Scientist: The target is a sigma-70 family RNA polymerase sigma factor from the Terrabacteria group, possibly just one domain of it.

Its sequence is: MNDAEYAQVVVMFEELASLPGGDARCERLRTQLIESCLPLTRHIALRYRGRGQAHEDLVQAASVGLVSAVNRFDLAKGKDFLAFAIPTMMGEVRKHFRDRGWD

The starting minibinder is: MTLKEKLSELAKKAFESGNKEEQEEIIDDMLELVIDYLLEEEGEFSYEALLDILYEYAGEPIMKLYKEFYGI

The two are predicted to dock like this:
Amino acid sequence: MNDAEYAQVVVMFEELASLPGGDARCERLRTQLIESCLPLTRHIALRYRGRGQAHEDLVQAASVGLVSAVNRFDLAKGKDFLAFAIPTMMGEVRKHFRDRGWD
Amino acid sequence: MTLKEKLSELAKKAFESGNKEEQEEIIDDMLELVIDYLLEEEGEFSYEALLDILYEYAGEPIMKLYKEFYGI
């Protein structure tokens, strides 16, 4: 993700924070945020390749973490989404392996 | 070794490394260590606890390298 793409992510979080709860635009923004950050899930999955789990299952586990990160990220607590999102996605993948065993 | 000692040793290796690829691997190893610790101790991942541990033992310079590797 380049600097321009990340700046767009930050703007979308700022817009999301400005909307009242339950506004239909909130869900569209969350979807856009998830879509913009999908390459992160593949990056995480590649780190764990070849350890007995299918790539698609790893991407799916990382995607659970990404969705959680998008839903839980709070600009008031910090401005760096990646610092929050990366460990959140890694946590979901590592939990996936813990539940099924490591190679 | 304790979690604090393991993280302190890895942070030192990351700061002494002149290789970006090696630095990235060390940073990811630190994250995994804290994640596994929290999963074993609490049965689930707590991001807030992970942040507290990482900032105490790894600090802002490690977080800056992390941002660099993810294209910020």

Where is the site?

Colleague: It spans the target's helical residues R47 and Y48, loop residues K79 and D80, and a helical stretch from L82 to R98. The structures and binding changes here are all computational predictions, not observations.

Scientist: With Y to F at binder position 70, does the variant gain or lose affinity against the parent sequence, our best so far?

Colleague: It is predicted to lose affinity. Y70, in the binder's fourth helix, rests against target I86. Removing its hydroxyl leaves the model unsure how the binder sits, which that contact doesn't explain.

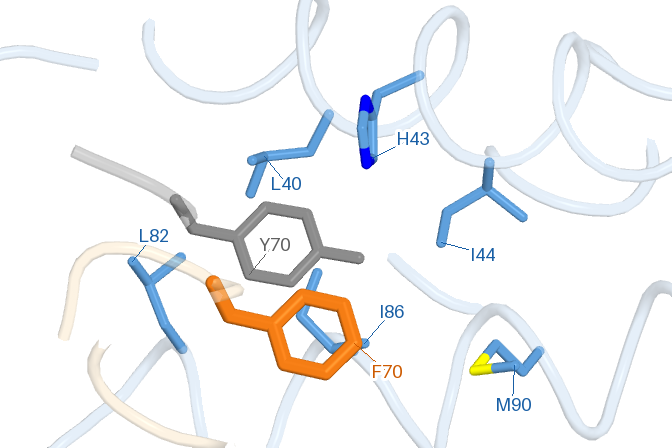
Y to F at position 70, overlaid on the parent's pose near target L82 and I86, with the old side chain gray, the new orange and target residues blue. Only one of the repeated predictions is pictured each time, with dashes for its possible hydrogen bonds; the text follows the consensus of the predictions, so the two can differ.

Scientist: Do Y to E at position 47 and Y to W at position 70 strengthen or weaken the complex?

Colleague: They weaken the modelled complex, leaving no reliable pose. Binder Y47, in the third helix, covers target A83, F84 and P87 and hydrogen-bonds to A83's backbone. Glutamate probably suits that nonpolar patch poorly, though either mutation could be responsible.

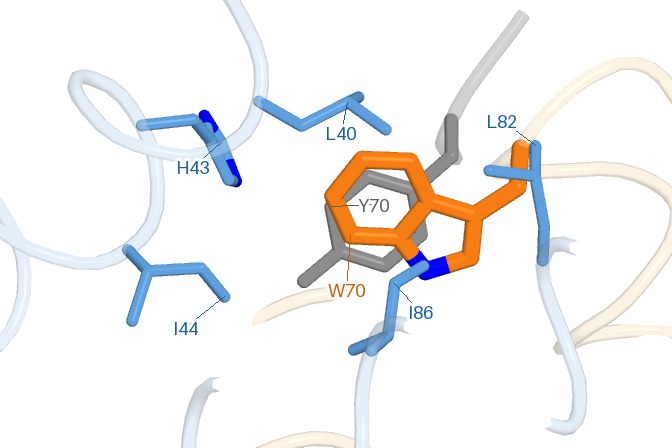
Y to W at position 70, near target L82 and I86.

Scientist: Do E to D at position 32 and D to W at position 36 make the binder stickier?

Colleague: No, it is predicted to be less sticky, and its placement becomes uncertain. In the parent's second helix, E32 forms salt bridges with target R47 and R94, and D36 with R94. Tryptophan cannot supply that charge, which may be the problem.

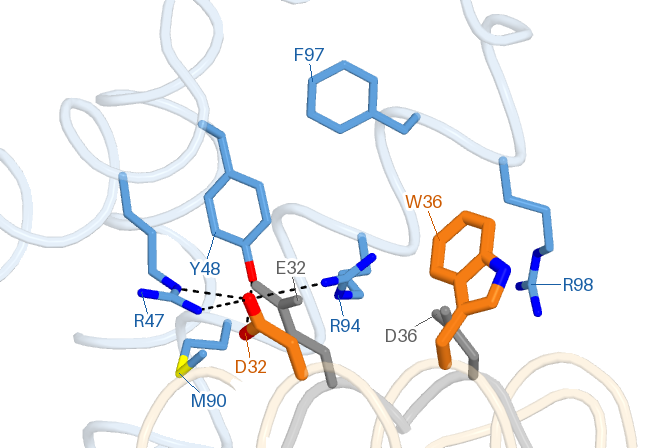
E to D at position 32 and D to W at position 36, near target R47, Y48 and R94.

Scientist: Is E to A at position 40 enhancing, neutral or detrimental?

Colleague: Neutral, by prediction, so the parent stays. Either side chain only grazes target R98 from the second helix, so there seems little to lose.

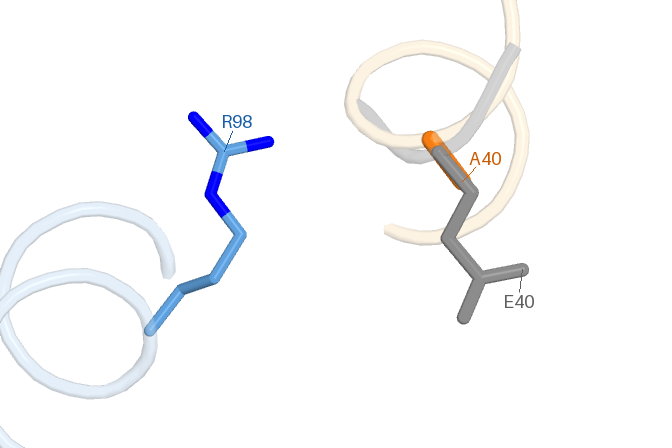
E to A at position 40, near target R98.

Scientist: Are F to Y at position 45 and K to D at position 67 beneficial?

Colleague: No, they are predicted to be inconsequential and aren't kept. Either ring at loop position 45 lies against target P87 and T88. Binder position 67 loses a faint touch with target D80, and binder I72 leaves target Y6, apparently at little cost.

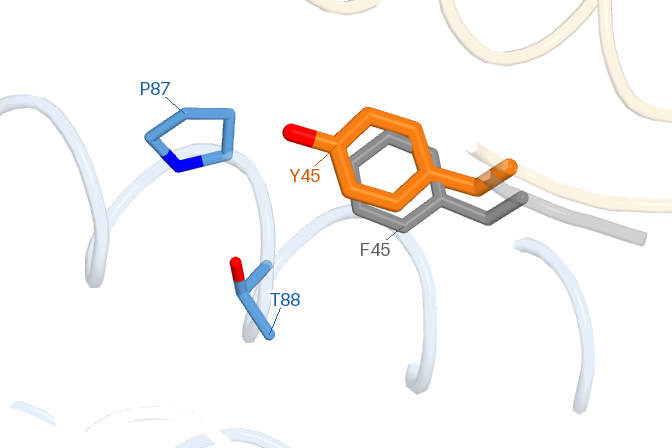
F to Y at position 45, beside target P87 and T88.

Scientist: What happens to affinity with E to Y at position 25, E to V at position 40 and Y to F at position 70?

Colleague: Predicted affinity falls, with no dependable pose. Binder E25 and E40 only brush target R47 and R98, respectively. The mutation at 70 already hurts this parent alone, so it could account for the loss.

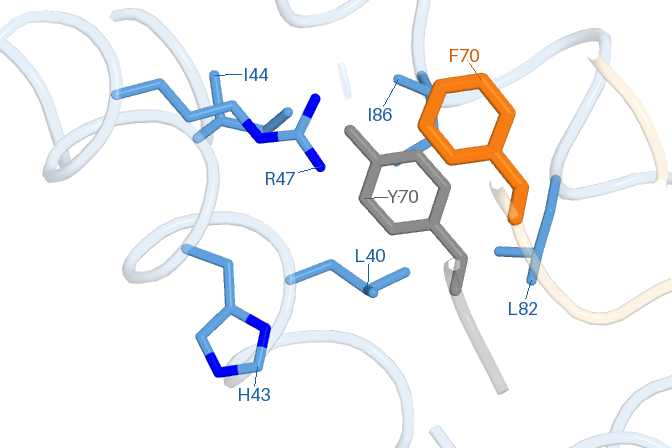
Y to F at position 70, near target I44, L82 and I86.

Scientist: Do D to E at position 28 and Y to H at position 70 strengthen the complex or weaken it?

Colleague: Neither, in the model, so the parent stands. Binder E28 keeps the salt bridge to target R47 and adds a hydrogen bond to H43, while binder H70 only skims target L82 and I86. A gain and a loss may cancel.

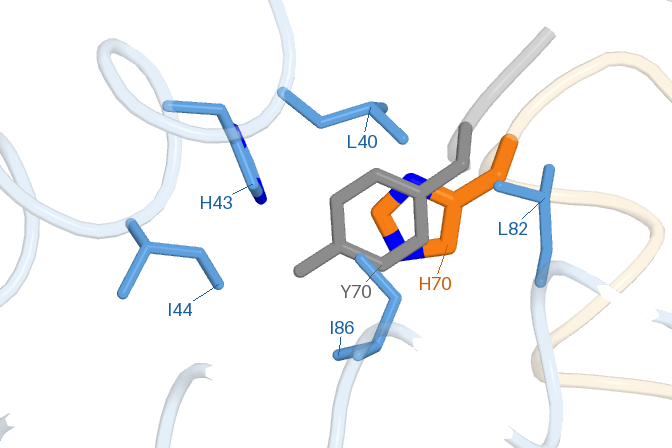
Y to H at position 70, near target H43, L82 and I86.

Scientist: Does D to L at position 28 make it stickier?

Colleague: Yes, it is predicted to be stickier, and this becomes the parent. This second-helix position gives up its salt bridge but still lies against target R47. Leucine plausibly suits the nonpolar stem of that arginine.

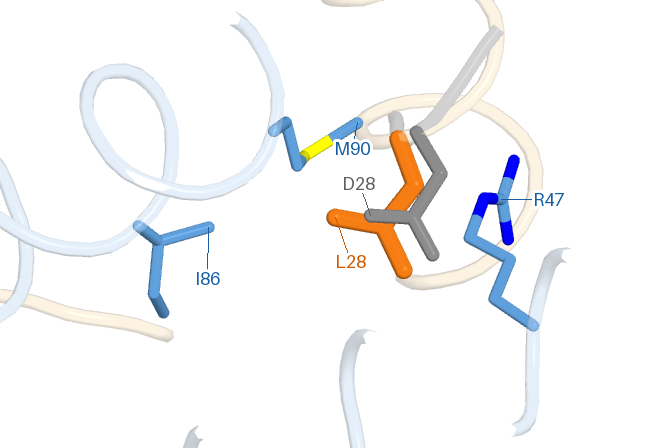
D to L at position 28, near target R47, I86 and M90.

Scientist: How would you classify L to M at position 31?

Colleague: Strongly detrimental in the prediction. L31, in the second helix, meets target M90, whereas the methionine variant has no trustworthy pose. Both are hydrophobic, and the contacts don't explain so large a drop.

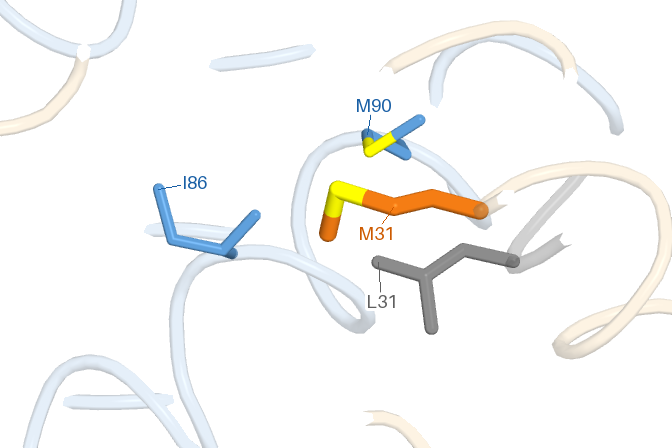
L to M at position 31, near target I86 and M90.

Scientist: Do G to R at position 43 and Y to W at position 70 benefit engagement?

Colleague: No, they are computed to be detrimental. Binder loop position 43 makes no lasting contact either way. W70 keeps the parent's contacts with target L82, A83 and I86 but loses a backbone hydrogen bond to A83. That may matter, although binder I72 now reaches A83.

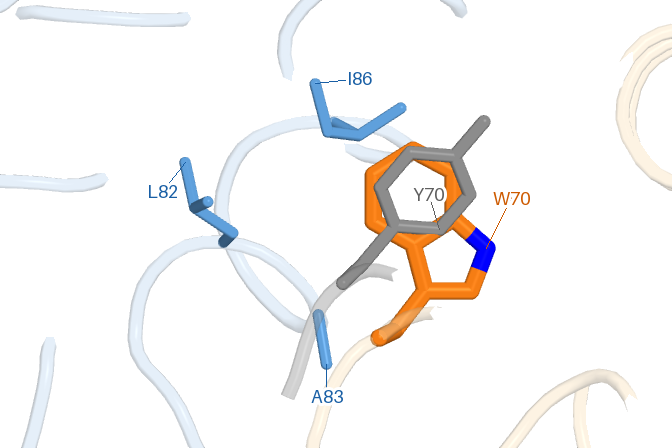
Y to W at position 70, beside target L82, A83 and I86.

Scientist: Is affinity gained or lost with L to F at position 31, F to N at position 45 and Y to W at position 47?

Colleague: Lost, the model predicts. Binder F31 newly reaches target I86 and P87, and binder W47 reaches target K79. But N45 trades ring contact with target P87 and T88 for a hydrogen bond to P87's backbone, and binder Y70 loses target L82 and its bond to A83. Those losses may outweigh the gains.

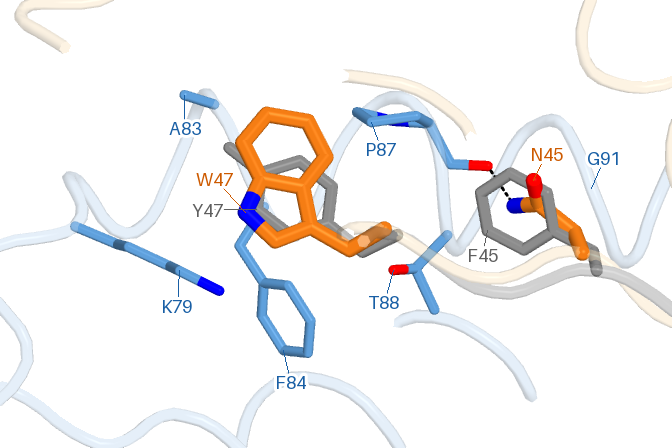
Y to W at position 47 and F to N at position 45, near target F84, P87 and T88.

Scientist: Is the complex stronger or weaker with L to F at position 50, Y to F at position 70 and I to N at position 72?

Colleague: Stronger, as predicted, and all three carry forward. In the third helix, F50 settles against target P87, which leucine hardly reached. F70 keeps target A83 and I86 but loses L82, while the terminal N72 only brushes target Y6 and D80, without the earlier backbone bond to D80. Better coverage of P87 may help, but no variant isolates it.

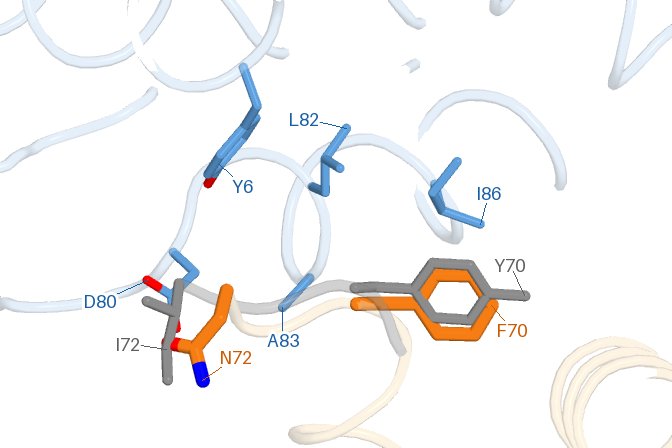
Y to F at position 70 and I to N at position 72, near target Y6, D80, A83 and I86.

Scientist: Is it stickier with E to F at position 32, F to M at position 70 and N to K at position 72?

Colleague: No, the prediction is far less sticky, with no clear placement. Phenylalanine cannot reproduce E32's salt bridges to target R47 and R94 or its hydrogen bond to Y48. That is a likely cause, though the other mutations may contribute.

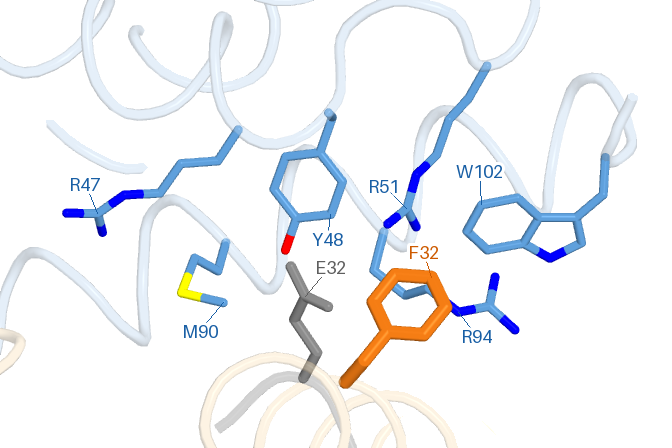
E to F at position 32, near target R47, Y48 and R94.

Scientist: How do you class E to D at position 32 with Y to H at position 55?

Colleague: Enhancing, by prediction, giving a new parent. The shorter D32 retains those polar links while leaving target M90, and binder L28 gains a backbone hydrogen bond to target R47. Position 55, in the third helix, stays clear of the target. A closer fit is plausible, but the mutations share the credit.

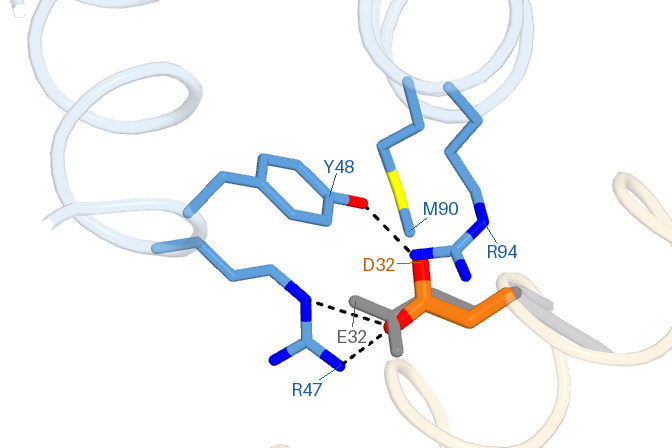
E to D at position 32, near target R47, Y48, M90 and R94.

Scientist: Can D to W at position 29 and F to I at position 45 be considered beneficial?

Colleague: No, they are predicted to be very detrimental. Binder position 29 loses its salt bridge to target R47, and I45 leaves target P87 and T88, merely grazing R72 and G91. A new salt bridge from binder E40 to target R98 apparently cannot compensate.

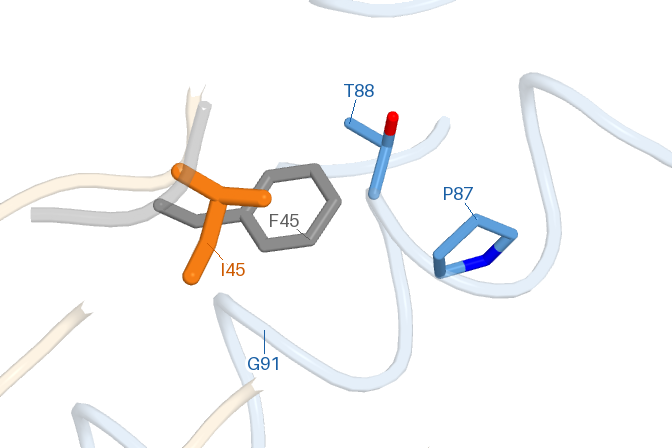
F to I at position 45, near target P87, T88 and G91.

Scientist: Does affinity rise or fall with L to W at position 39 and N to L at position 72?

Colleague: Predicted affinity falls sharply. In the second helix, L39 lies along target R94, K95 and R98; tryptophan loses R94 and hydrogen-bonds to G91's backbone, perhaps fitting awkwardly. L72 also loses a hydrogen bond that N72 makes to target K79's backbone in this parent.

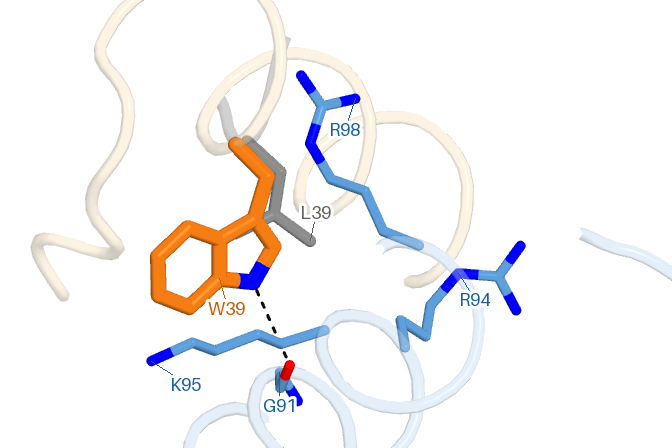
L to W at position 39, near target G91, R94, K95 and R98.

Scientist: On the current parent, does L to M at position 31 strengthen or weaken the complex?

Colleague: It strengthens the modelled complex and is kept. M31 reaches target P87 as well as M90, though binder N72 leaves target Y6. The same mutation was very costly earlier, so its effect depends on context. Perhaps the shorter D32 now leaves room near M90.

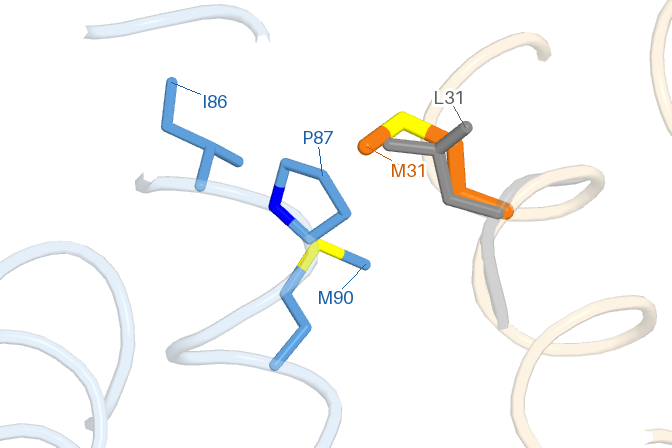
L to M at position 31, near target I86, P87 and M90.

Scientist: Does K to E at position 13 make it stickier?

Colleague: No, it is predicted to be about equally sticky, so the parent stays. Neither side chain engages the target from this first-helix position.

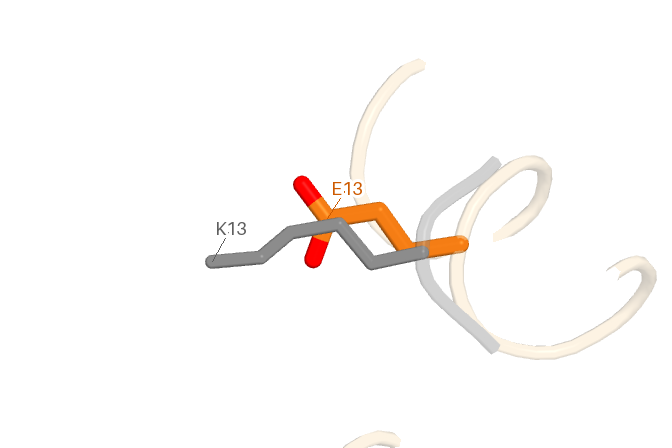
K to E at position 13, with no target residue close enough to draw.

Scientist: Which design is best overall?

Colleague: The one carrying L28, M31, D32, F50, H55, F70 and N72. It is predicted to bind far better than the start, with a confidently modelled interface.

Its sequence is: MTLKEKLSELAKKAFESGNKEEQEEIILDMMDLVIDYLLEEEGEFSYEAFLDILHEYAGEPIMKLYKEFFGN

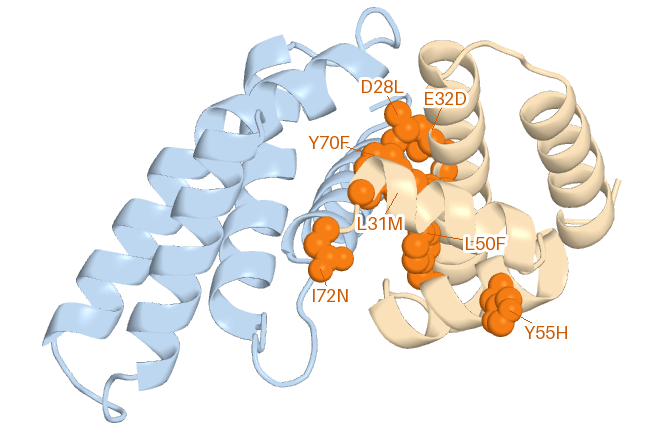
The final complex, with the target pale blue, the binder pale orange and side chains that differ from the start as orange spheres.

Scientist: What does this target want from a binder?

Colleague: The predictions favor acidic side chains beside a hydrophobic core. Binder E25, D29, D32, D36 and E40 pair with target R47, R94 and R98, although E40 was dispensable in the starting design. Binder L28, M31, I35 and L39 cover target P87, M90 and the arginine stems, while the rings of F45, Y47, F50, Y66 and F70 line the stretch from target A83 to T88.

They disfavor variants that put aromatics in place of the acids at binder positions 29, 32 or 36, remove the rings at 45 or 47, or put tryptophan at 39 or 70, though all those mutations came with others. M31 and F70 each hurt on one parent yet belong to the best design, so both need judging in context.